# Shaping an antibody Fv against the minor capsid protein

The target is the minor capsid protein: MAFAILRHSKRGALMNNLMIHSCTYEAPATSDRDGNKTYGAPVELQRVRVVMELATVRNNEGEAKNDVGTLYYTPFVSSPQIIPEELARVTWQGKTYTIRKVYPCYTQGGEVVHHYEAALV

The starting Fv, with each chain numbered sequentially, is: VH: EVKLVESGGGLVKPGGSLKLSCAASGFSLKYGAFSWVRQTADKRLEWVASIYIADAVAYSGSVKGRFTISRDIARNILYLQMSSLRSEDTAMYYCARNNPNNNSFDYWGQGTLVTVSA VL: DVVVTQTPLSLPVSLGDQASISCRSSQSLVDSNGNNYLEWYLQKPGQSPKLLIYKASNRASGVPDRFSGSGSGTDFTLKISRVEAEDLGVYYCFQNFYYSLTFGGGTKLEIK

Structure prediction before any mutation:
């Protein structure tokens, strides 16, 4: 999936066919002076891609924890214009996830962001 | 008050270079997306280039490799560096703000004229 | 490249008439949520273009309700229910779905 999105992003028609999802995004919670935590106002991200993985999350000694999916966001077609943030909240198909890590992916040449991959847990 | 003011247009010979500026006021160029759109004498409009959040950039095929869009956040100026100019680049150049929620061009400057002529 | 084609190229009207402008895209502009990435702009004489409609049917701020956009996929229409003198100028459709982003050729609305 990641290679297909990267390959297709330079051919807008194919990238547009992959970037067809919407999800709810809430920026990471901040604390006020009283310690109350509030997530950012919900926004609908449009023209993103959410890919859910079959991941096994096991609790044992040496617990392994896997991401359950990836949110793909590209400034070229996705809206609103945001940079996905670690610890932001994402709601997809009625379920809420947290962004664990955001990976910027660059164009050939390495200077220009092509898209972001946000790991969901 | 949201305002965009282009400058730097003029007469230039084919093969020459020119740098256009677009001074923004009433909002910051640090966030969001911004574009250059040009209009030729026959009134056709052509998208030229856009800069998006994180400085992701896209160019029309007609200018890719010759033009560079950039922004100076501290001075709040959007730029279009034009090189290897051709007669076909003769146009009124507008800068525009992309609406942050839908990417439509919701604010435009008044334009700066570029004439490429021997 | 996606081509958007406007008809007519020139539209002479009397004040108070209804006007209708067509825009056809060589490829579909609709996403899986039903959003159509087609915009309409008006350039009045001596002015910069101004946004009228985004996502095919949503009026931009300050645009009178006599302007309406419709259509989906490849076929789109801008209607002006009662033309006023301030509506004169050149209308452009614009697709914001595929790169390169492309404008239609324009439709000049003029008094006959």
């Amino acid at each position: 999936m990641a290679f297909a999105i990267l390959r297709h992003s330079k051919r807008g028609a194919l990238m547009n066919n992959l970037m067809i999802h919407s999800c709810t995004y809430e920026a990471p919670a901040t604390s006020d002076r009283d310690g109350n935590k509030t997530y950012g106002a919900p926004v609908e991200l449009q023209r993103v891609r959410v890919v859910m993985e079959l991941a096994t999350v096991r609790n044992n000694e040496g617990e392994a924890k896997n991401d359950v999916g990836t949110l793909y966001y590209t400034p070229f077609v996705s809206s609103p214009q945001i940079i996905p943030e670690e610890l932001a909240r994402v709601t997809w198909q009625g379920k809420t996830y947290t962004i664990r890590k955001v990976y910027p992916c660059y164009t050939q040449g390495g200077e220009v962001v092509h898209h972001y991959e946000a790991a969901l847990v | 008050e949201v305002k965009l003011v282009e400058s730097g247009g003029g007469l230039v010979k084919p093969g020459g270079s020119l740098k256009l500026s677009c001074a923004a006021s009433g909002f910051s160029l640090k966030y969001g997306a911004f574009s250059w759109v040009r209009q030729t004498a026959d009134k056709r409009l052509e998208w030229v280039a856009s800069i998006y959040i994180a400085d992701a950039v896209a160019y029309s095929g007609s200018v890719k490799g010759r033009f560079t869009i950039s922004r100076d956040i501290a001075r709040n100026i959007l730029y279009l560096q034009m090189s290897s100019l051709r007669s076909e680049d003769t146009a009124m150049y507008y800068c525009a703000r992309n609406n942050p929620n839908n990417n439509s061009f919701d604010y435009w400057g008044q334009g700066t004229l570029v004439t490429v002529s021997a | 490249d996606v081509v958007v084609t406007q008809t007519p190229l020139s539209l002479p009207v009397s004040l108070g008439d209804q006007a209708s402008i067509s825009c056809r895209s060589s490829q579909s502009l609709v996403d899986s949520n039903g959003n159509n990435y087609l915009e309409w702009y008006l350039q009045k004489p001596g002015q910069s273009p101004k946004l009228l409609i985004y996502k095919a049917s949503n009026r931009a701020s300050g645009v009178p309700d006599r302007f309406s956009g419709s259509g989906s996929g490849t076929d789109f229409t801008l209607k002006i229910s009662r033309v006023e003198a301030e509506d004169l100028g050149v209308y452009y459709c614009f697709q914001n779905f595929y790169y390169s982003l492309t404008f239609g050729g324009g439709t000049k609305l003029e008094i006959k």

All structures and binding outcomes here are computed predictions, not laboratory measurements.

## Light CDR3 and the heavy-chain contacts

What happens on changing heavy alanine 33 to leucine, light asparagine 33 to threonine and light phenylalanine 97 to glutamine? The alanine rests against target Gln81, and the asparagine hydrogen-bonds to target Ser22. The phenylalanine lies against target Arg47, its backbone bonding to that residue and target Asn16. Computed binding falls steeply, leaving no reliable pose and no way to assign blame.

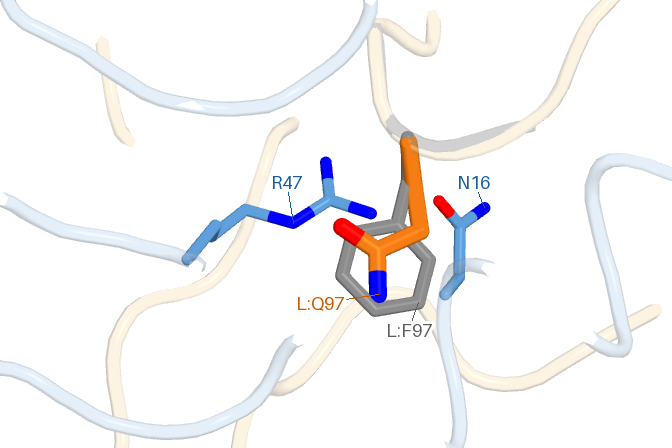
Light phenylalanine 97 to glutamine is overlaid on the parent pose near target Asn16 and Arg47, with the old side chain gray, the new orange and the target blue. These views use one predicted model apiece and draw its polar contacts as dashes; the discussion ignores those that don't recur across predictions.

What about heavy aspartate 55 to leucine, light phenylalanine 97 to arginine and light tyrosine 98 to threonine? The aspartate only grazes target Val112, while the tyrosine leans on target Asn16. This round ranks worse, with an uncertain pose. Repulsion between the new arginine and target Arg47 may contribute.

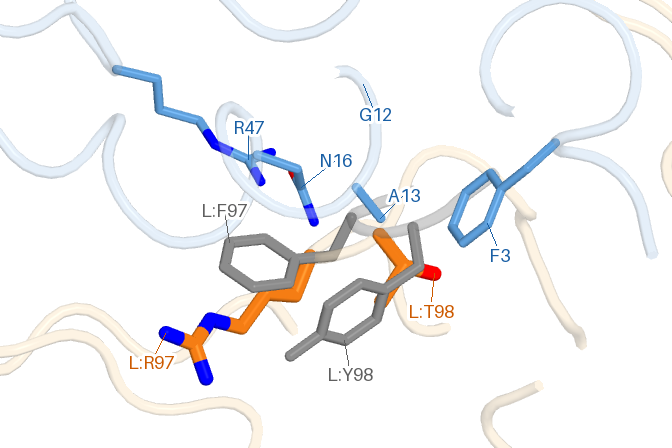
Light phenylalanine 97 to arginine and tyrosine 98 to threonine appear near target Asn16 and Arg47.

How does heavy alanine 56 to tyrosine fare, where a methyl group meets target Pro75 and Phe76? It is predicted to bind far worse. The model finds no convincing placement, perhaps because a ring needs more room than this spot offers.

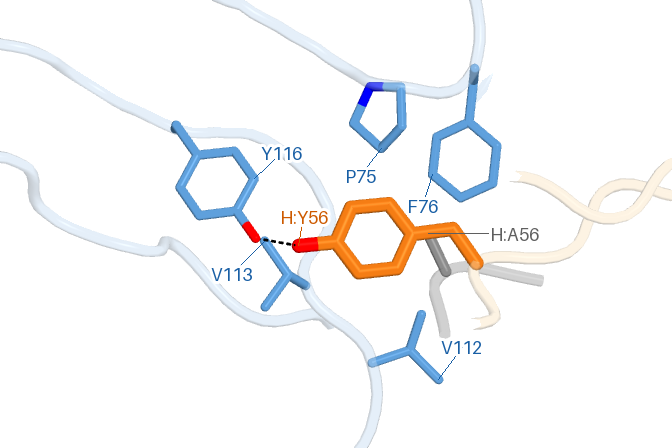
Heavy alanine 56 to tyrosine is shown with target Pro75, Phe76 and Tyr116.

And light phenylalanine 97 to lysine alone, replacing the ring beside target Arg47? Computed binding goes down. The lysine hardly reaches that arginine, both backbone hydrogen bonds disappear, and light Ser32 stops packing against target Ile20. A flexible positive side chain probably suits an arginine neighbor less than a flat ring does.

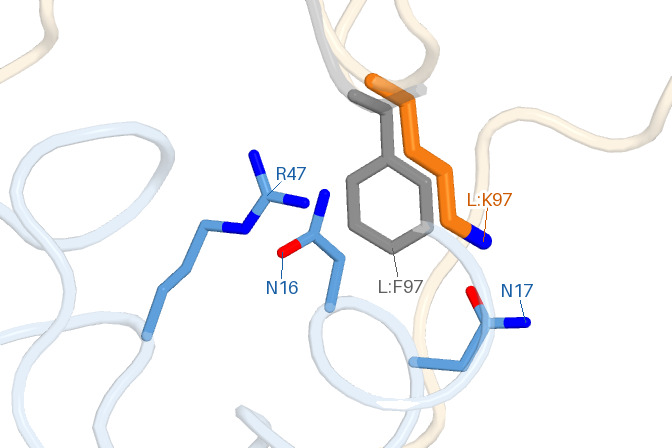
Light phenylalanine 97 to lysine appears with target Asn16, Asn17 and Arg47.

## In and around heavy CDR2

What follows from changing heavy glycine 32 to lysine, tyrosine 52 to histidine and isoleucine 53 to phenylalanine? The glycine brushes target Gln81, and the tyrosine covers target Pro75, Phe76 and Gln81. The isoleucine nestles among target Pro75, Gln81, Ile82 and Ile83. The variant ranks far worse, and no dependable pose shows which change is responsible.

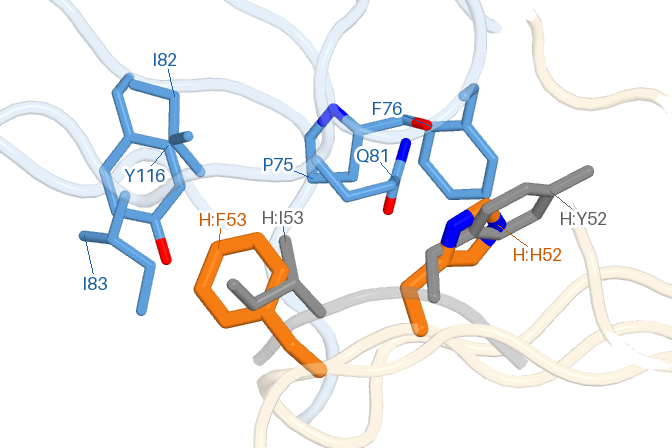
Heavy tyrosine 52 to histidine and isoleucine 53 to phenylalanine are overlaid on the parent pose near target Pro75, Phe76, Gln81 and Ile83.

What does heavy tyrosine 52 to phenylalanine do, removing just the hydroxyl from that ring? It is predicted to be about neutral, and the parent sequence stays. The ring keeps its partners, suggesting that the hydroxyl matters little, although backbone hydrogen bonds from heavy Pro100 to target Gln81 and light Phe97 to target Arg47 are lost.

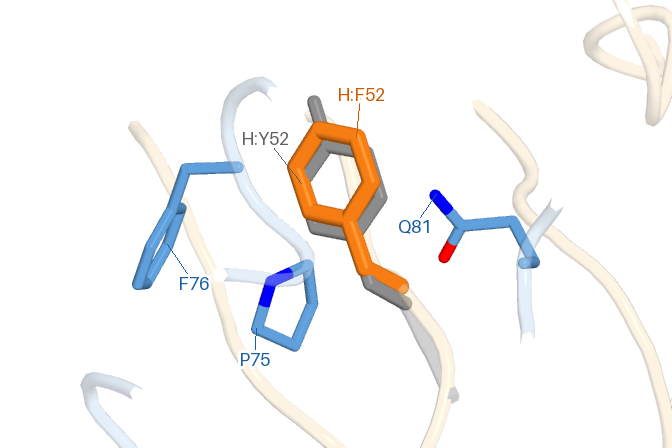
Heavy tyrosine 52 to phenylalanine is drawn with target Pro75, Phe76 and Gln81.

How about heavy alanine 54 to phenylalanine, where the alanine skims target Ile83, Val113 and Tyr116? By the model, this variant is much less likely to bind, and its placement is unresolved. The neighbors are hydrophobic, but the gap may be too narrow for a ring.

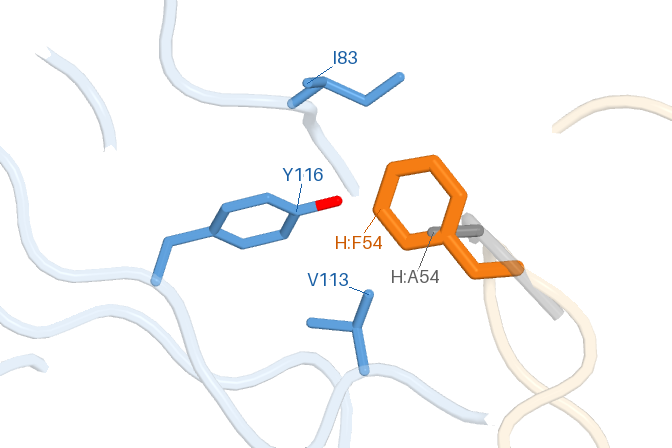
Heavy alanine 54 to phenylalanine appears with target Ile83, Val113 and Tyr116.

What if a round combines heavy isoleucine 53 to leucine, light phenylalanine 97 to tryptophan and light tyrosine 99 to arginine? The first two sit against target Gln81 and Arg47 respectively, and the tyrosine contacts target Phe76 and bonds to its backbone. The combination ranks far worse. With no trustworthy pose, contacts cannot explain the drop.

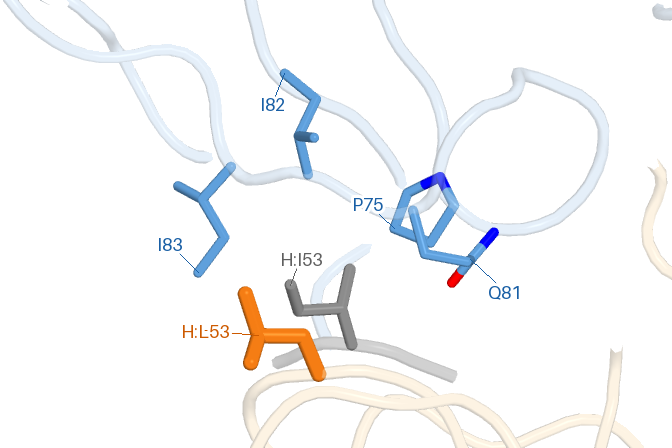
Heavy isoleucine 53 to leucine is overlaid on the parent pose beside target Pro75, Gln81, Ile82 and Ile83.

## The light-chain loops and heavy CDR3

What comes of light aspartate 31 to tyrosine, at a position in faint contact with target Arg47? The change is predicted to be deleterious. The pose is uncertain, though losing a negative charge near arginine or adding bulk could be the cause.

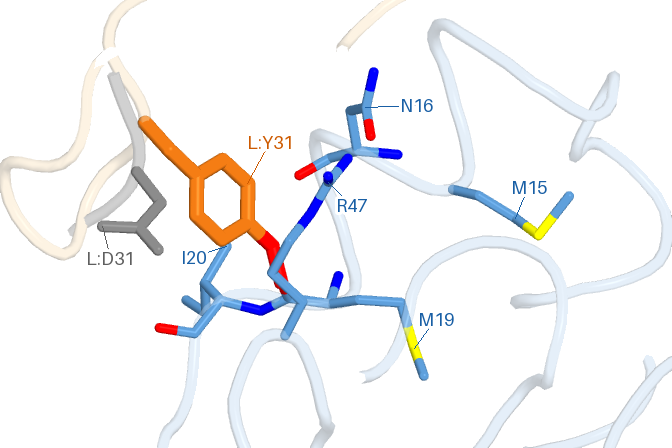
Light aspartate 31 to tyrosine is shown with target Asn16, Ile20 and Arg47.

How does light phenylalanine 97 to tyrosine fare, adding a hydroxyl to the ring against target Arg47? It ranks better and becomes the parent sequence. The tyrosine packs against both target Arg47 and Asn16, keeping a backbone hydrogen bond only to the latter. Light Tyr98 leaves target Asn16, and light Asn33 shifts its bond from target Ser22 to the backbone of target Ile20. A ring with a polar tip plausibly suits these polar neighbors.

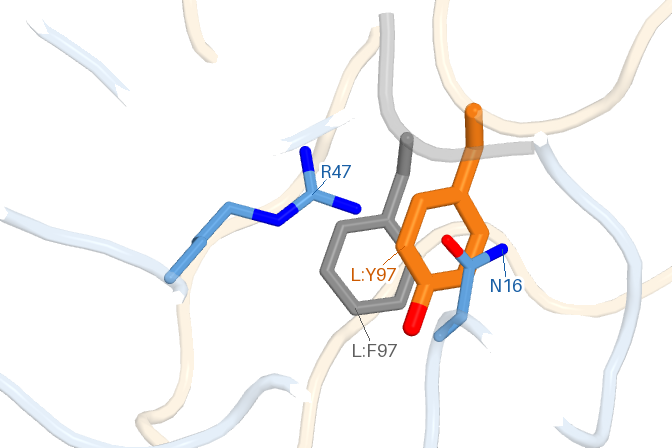
Light phenylalanine 97 to tyrosine appears beside target Asn16 and Arg47.

What of heavy alanine 54 to glycine, heavy asparagine 103 to histidine and light tyrosine 99 to glutamate together? In the current parent sequence, the alanine touches target Val113 and the asparagine has no steady partner. The tyrosine meets target Lys10 and Phe76 and shares a backbone hydrogen bond with target Arg11.

Computed binding goes up, and all three changes are carried forward. The glycine makes only glancing contacts, the histidine bonds to the backbone of target Ser78, and the glutamate lies against target Lys10 and Arg11. Heavy Pro100 gains packing with target Gln81, while light Tyr98 loses target Ala13. Complementary charge and the new hydrogen bond may both help, but no single change can take the credit.

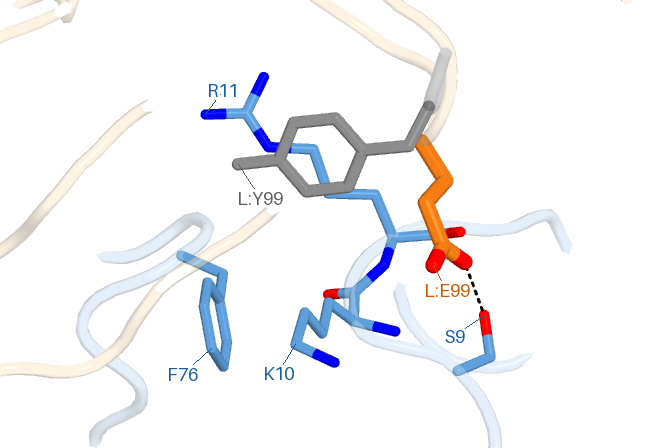
Light tyrosine 99 to glutamate is drawn with target Lys10, Arg11 and Phe76.

Where does heavy histidine 103 to tyrosine lead, given the histidine's bond to target Ser78? The variant is predicted to bind worse. Yet the tyrosine touches target Arg11, Phe76 and Gln81, and hydrogen-bonds to target Gln81 and the backbones of target Pro75 and Ser78. These richer contacts do not explain the result.

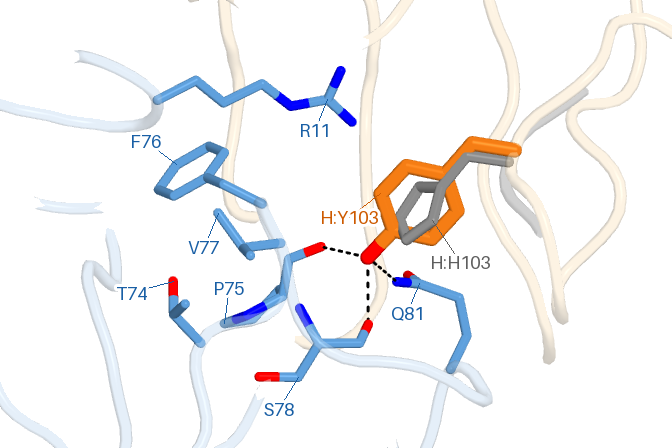
Heavy histidine 103 to tyrosine appears among target Arg11, Pro75, Phe76, Ser78 and Gln81.

What about heavy proline 100 to asparagine, where the proline rests on target Gln81 and pairs with its backbone? The change is predicted to be beneficial and joins the parent sequence. The asparagine lies against target Pro80 and hydrogen-bonds to the backbone of target Gln81. Its amide, perhaps helped by a freer loop, seems to suit this exposed backbone.

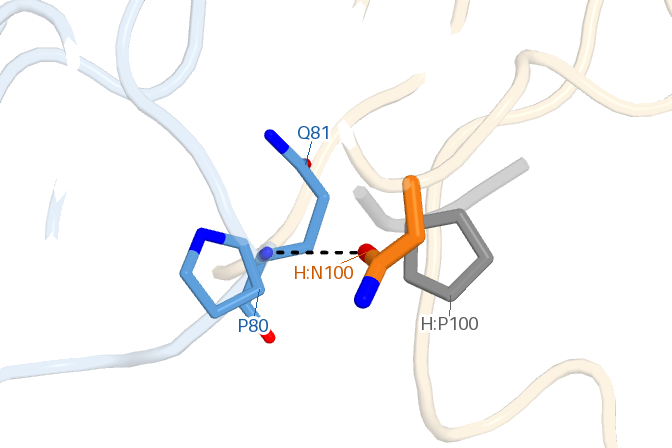
Heavy proline 100 to asparagine is shown with target Pro80 and Gln81.

How does light asparagine 33 to aspartate compare, when the asparagine touches target Ile20 and bonds to its backbone? It ranks worse. The aspartate merely brushes target Ser22, while light Ser32 picks up packing against target Ile20. The position probably needs a hydrogen-bond donor, which a carboxylate lacks.

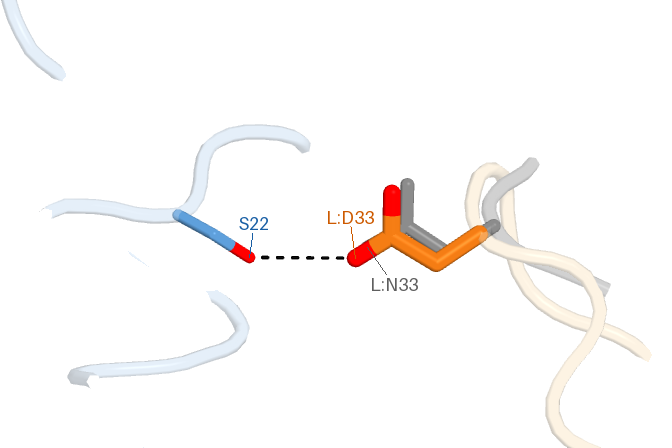
Light asparagine 33 to aspartate appears near target Ser22, with the parent overlaid on the new pose.

## Heavy position 53 and its surroundings

What does heavy isoleucine 53 to leucine do alone? The isoleucine still fits among target Pro75, Gln81, Ile82 and Ile83, with a backbone hydrogen bond to that glutamine. Computed binding drops sharply. Leucine keeps every contact except target Pro75, so the position of the side chain's branch appears to matter greatly.

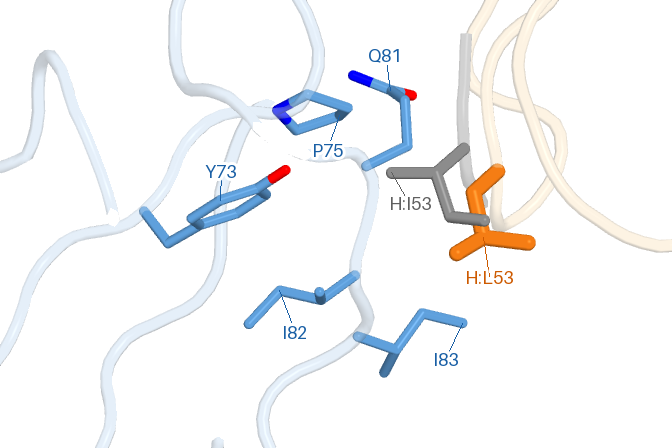
Heavy isoleucine 53 to leucine is drawn with target Tyr73, Pro75, Gln81, Ile82 and Ile83.

And heavy isoleucine 53 to phenylalanine, among the same neighbors? It ranks far worse. The ring likewise loses target Pro75 and retains the rest, suggesting that hydrophobicity cannot substitute for isoleucine's shape.

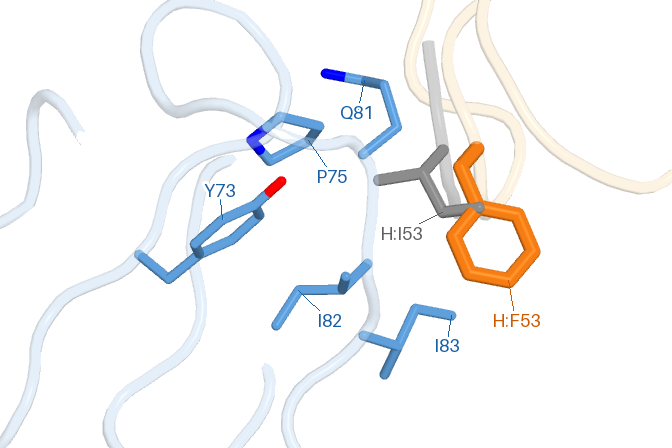
Heavy isoleucine 53 to phenylalanine appears with target Tyr73, Pro75, Gln81, Ile82 and Ile83.

What results from heavy isoleucine 53 to glutamate, heavy glycine 54 to aspartate and light tyrosine 37 to histidine? The isoleucine fills the same niche, the glycine grazes target Ile83, Val113 and Tyr116, and the tyrosine packs and hydrogen-bonds with target Arg47. The variant is predicted to bind far worse and has no reliable pose. Two acids in a largely hydrophobic patch may be costly, though the histidine could also contribute.

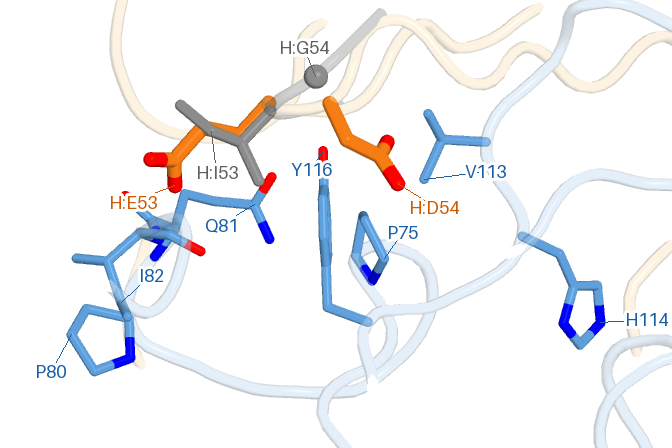
Heavy isoleucine 53 to glutamate and glycine 54 to aspartate are overlaid on the parent pose near target Pro75, Gln81, Val113 and Tyr116.

## The whole interface

The best design carries heavy Gly54, Asn100 and His103 with light Tyr97 and Glu99. It ranks far better than the start, and its interface is modelled with confidence.

Its sequence is: VH: EVKLVESGGGLVKPGGSLKLSCAASGFSLKYGAFSWVRQTADKRLEWVASIYIGDAVAYSGSVKGRFTISRDIARNILYLQMSSLRSEDTAMYYCARNNNNNHSFDYWGQGTLVTVSA VL: DVVVTQTPLSLPVSLGDQASISCRSSQSLVDSNGNNYLEWYLQKPGQSPKLLIYKASNRASGVPDRFSGSGSGTDFTLKISRVEAEDLGVYYCFQNYYESLTFGGGTKLEIK

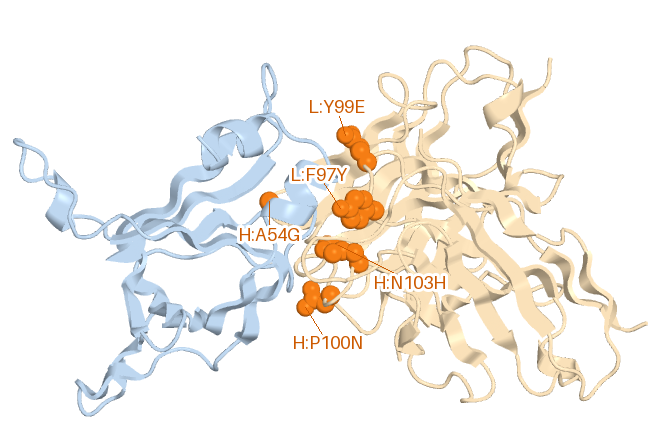
The final complex shows the target in pale blue and the binder in pale orange, with side chains that differ from the start as orange spheres.

The predictions favor a closely fitted heavy CDR2 against target Pro75, Phe76 and Gln81 through Ile83. That means isoleucine at heavy 53, tyrosine or phenylalanine at heavy 52, and small residues at heavy 54 and 56. In heavy CDR3, they favor polar side chains that bond to target backbone, as heavy Asn100 and His103 do.

On the light chain, the model prefers Tyr97, which in the final complex lies against target Gly12, Ala13 and Asn16, and the amide of light Asn33 at target Ile20. Light Tyr37 holds target Arg47, and light Glu99 forms a salt bridge with target Lys10, although its predicted benefit is seen only alongside heavy Gly54 and His103.

The predictions argue against rings at heavy 54 or 56, even a close substitute at heavy 53, and tyrosine at heavy 103 or light 31. They also disfavor a positive charge at light 97 and aspartate at light 33.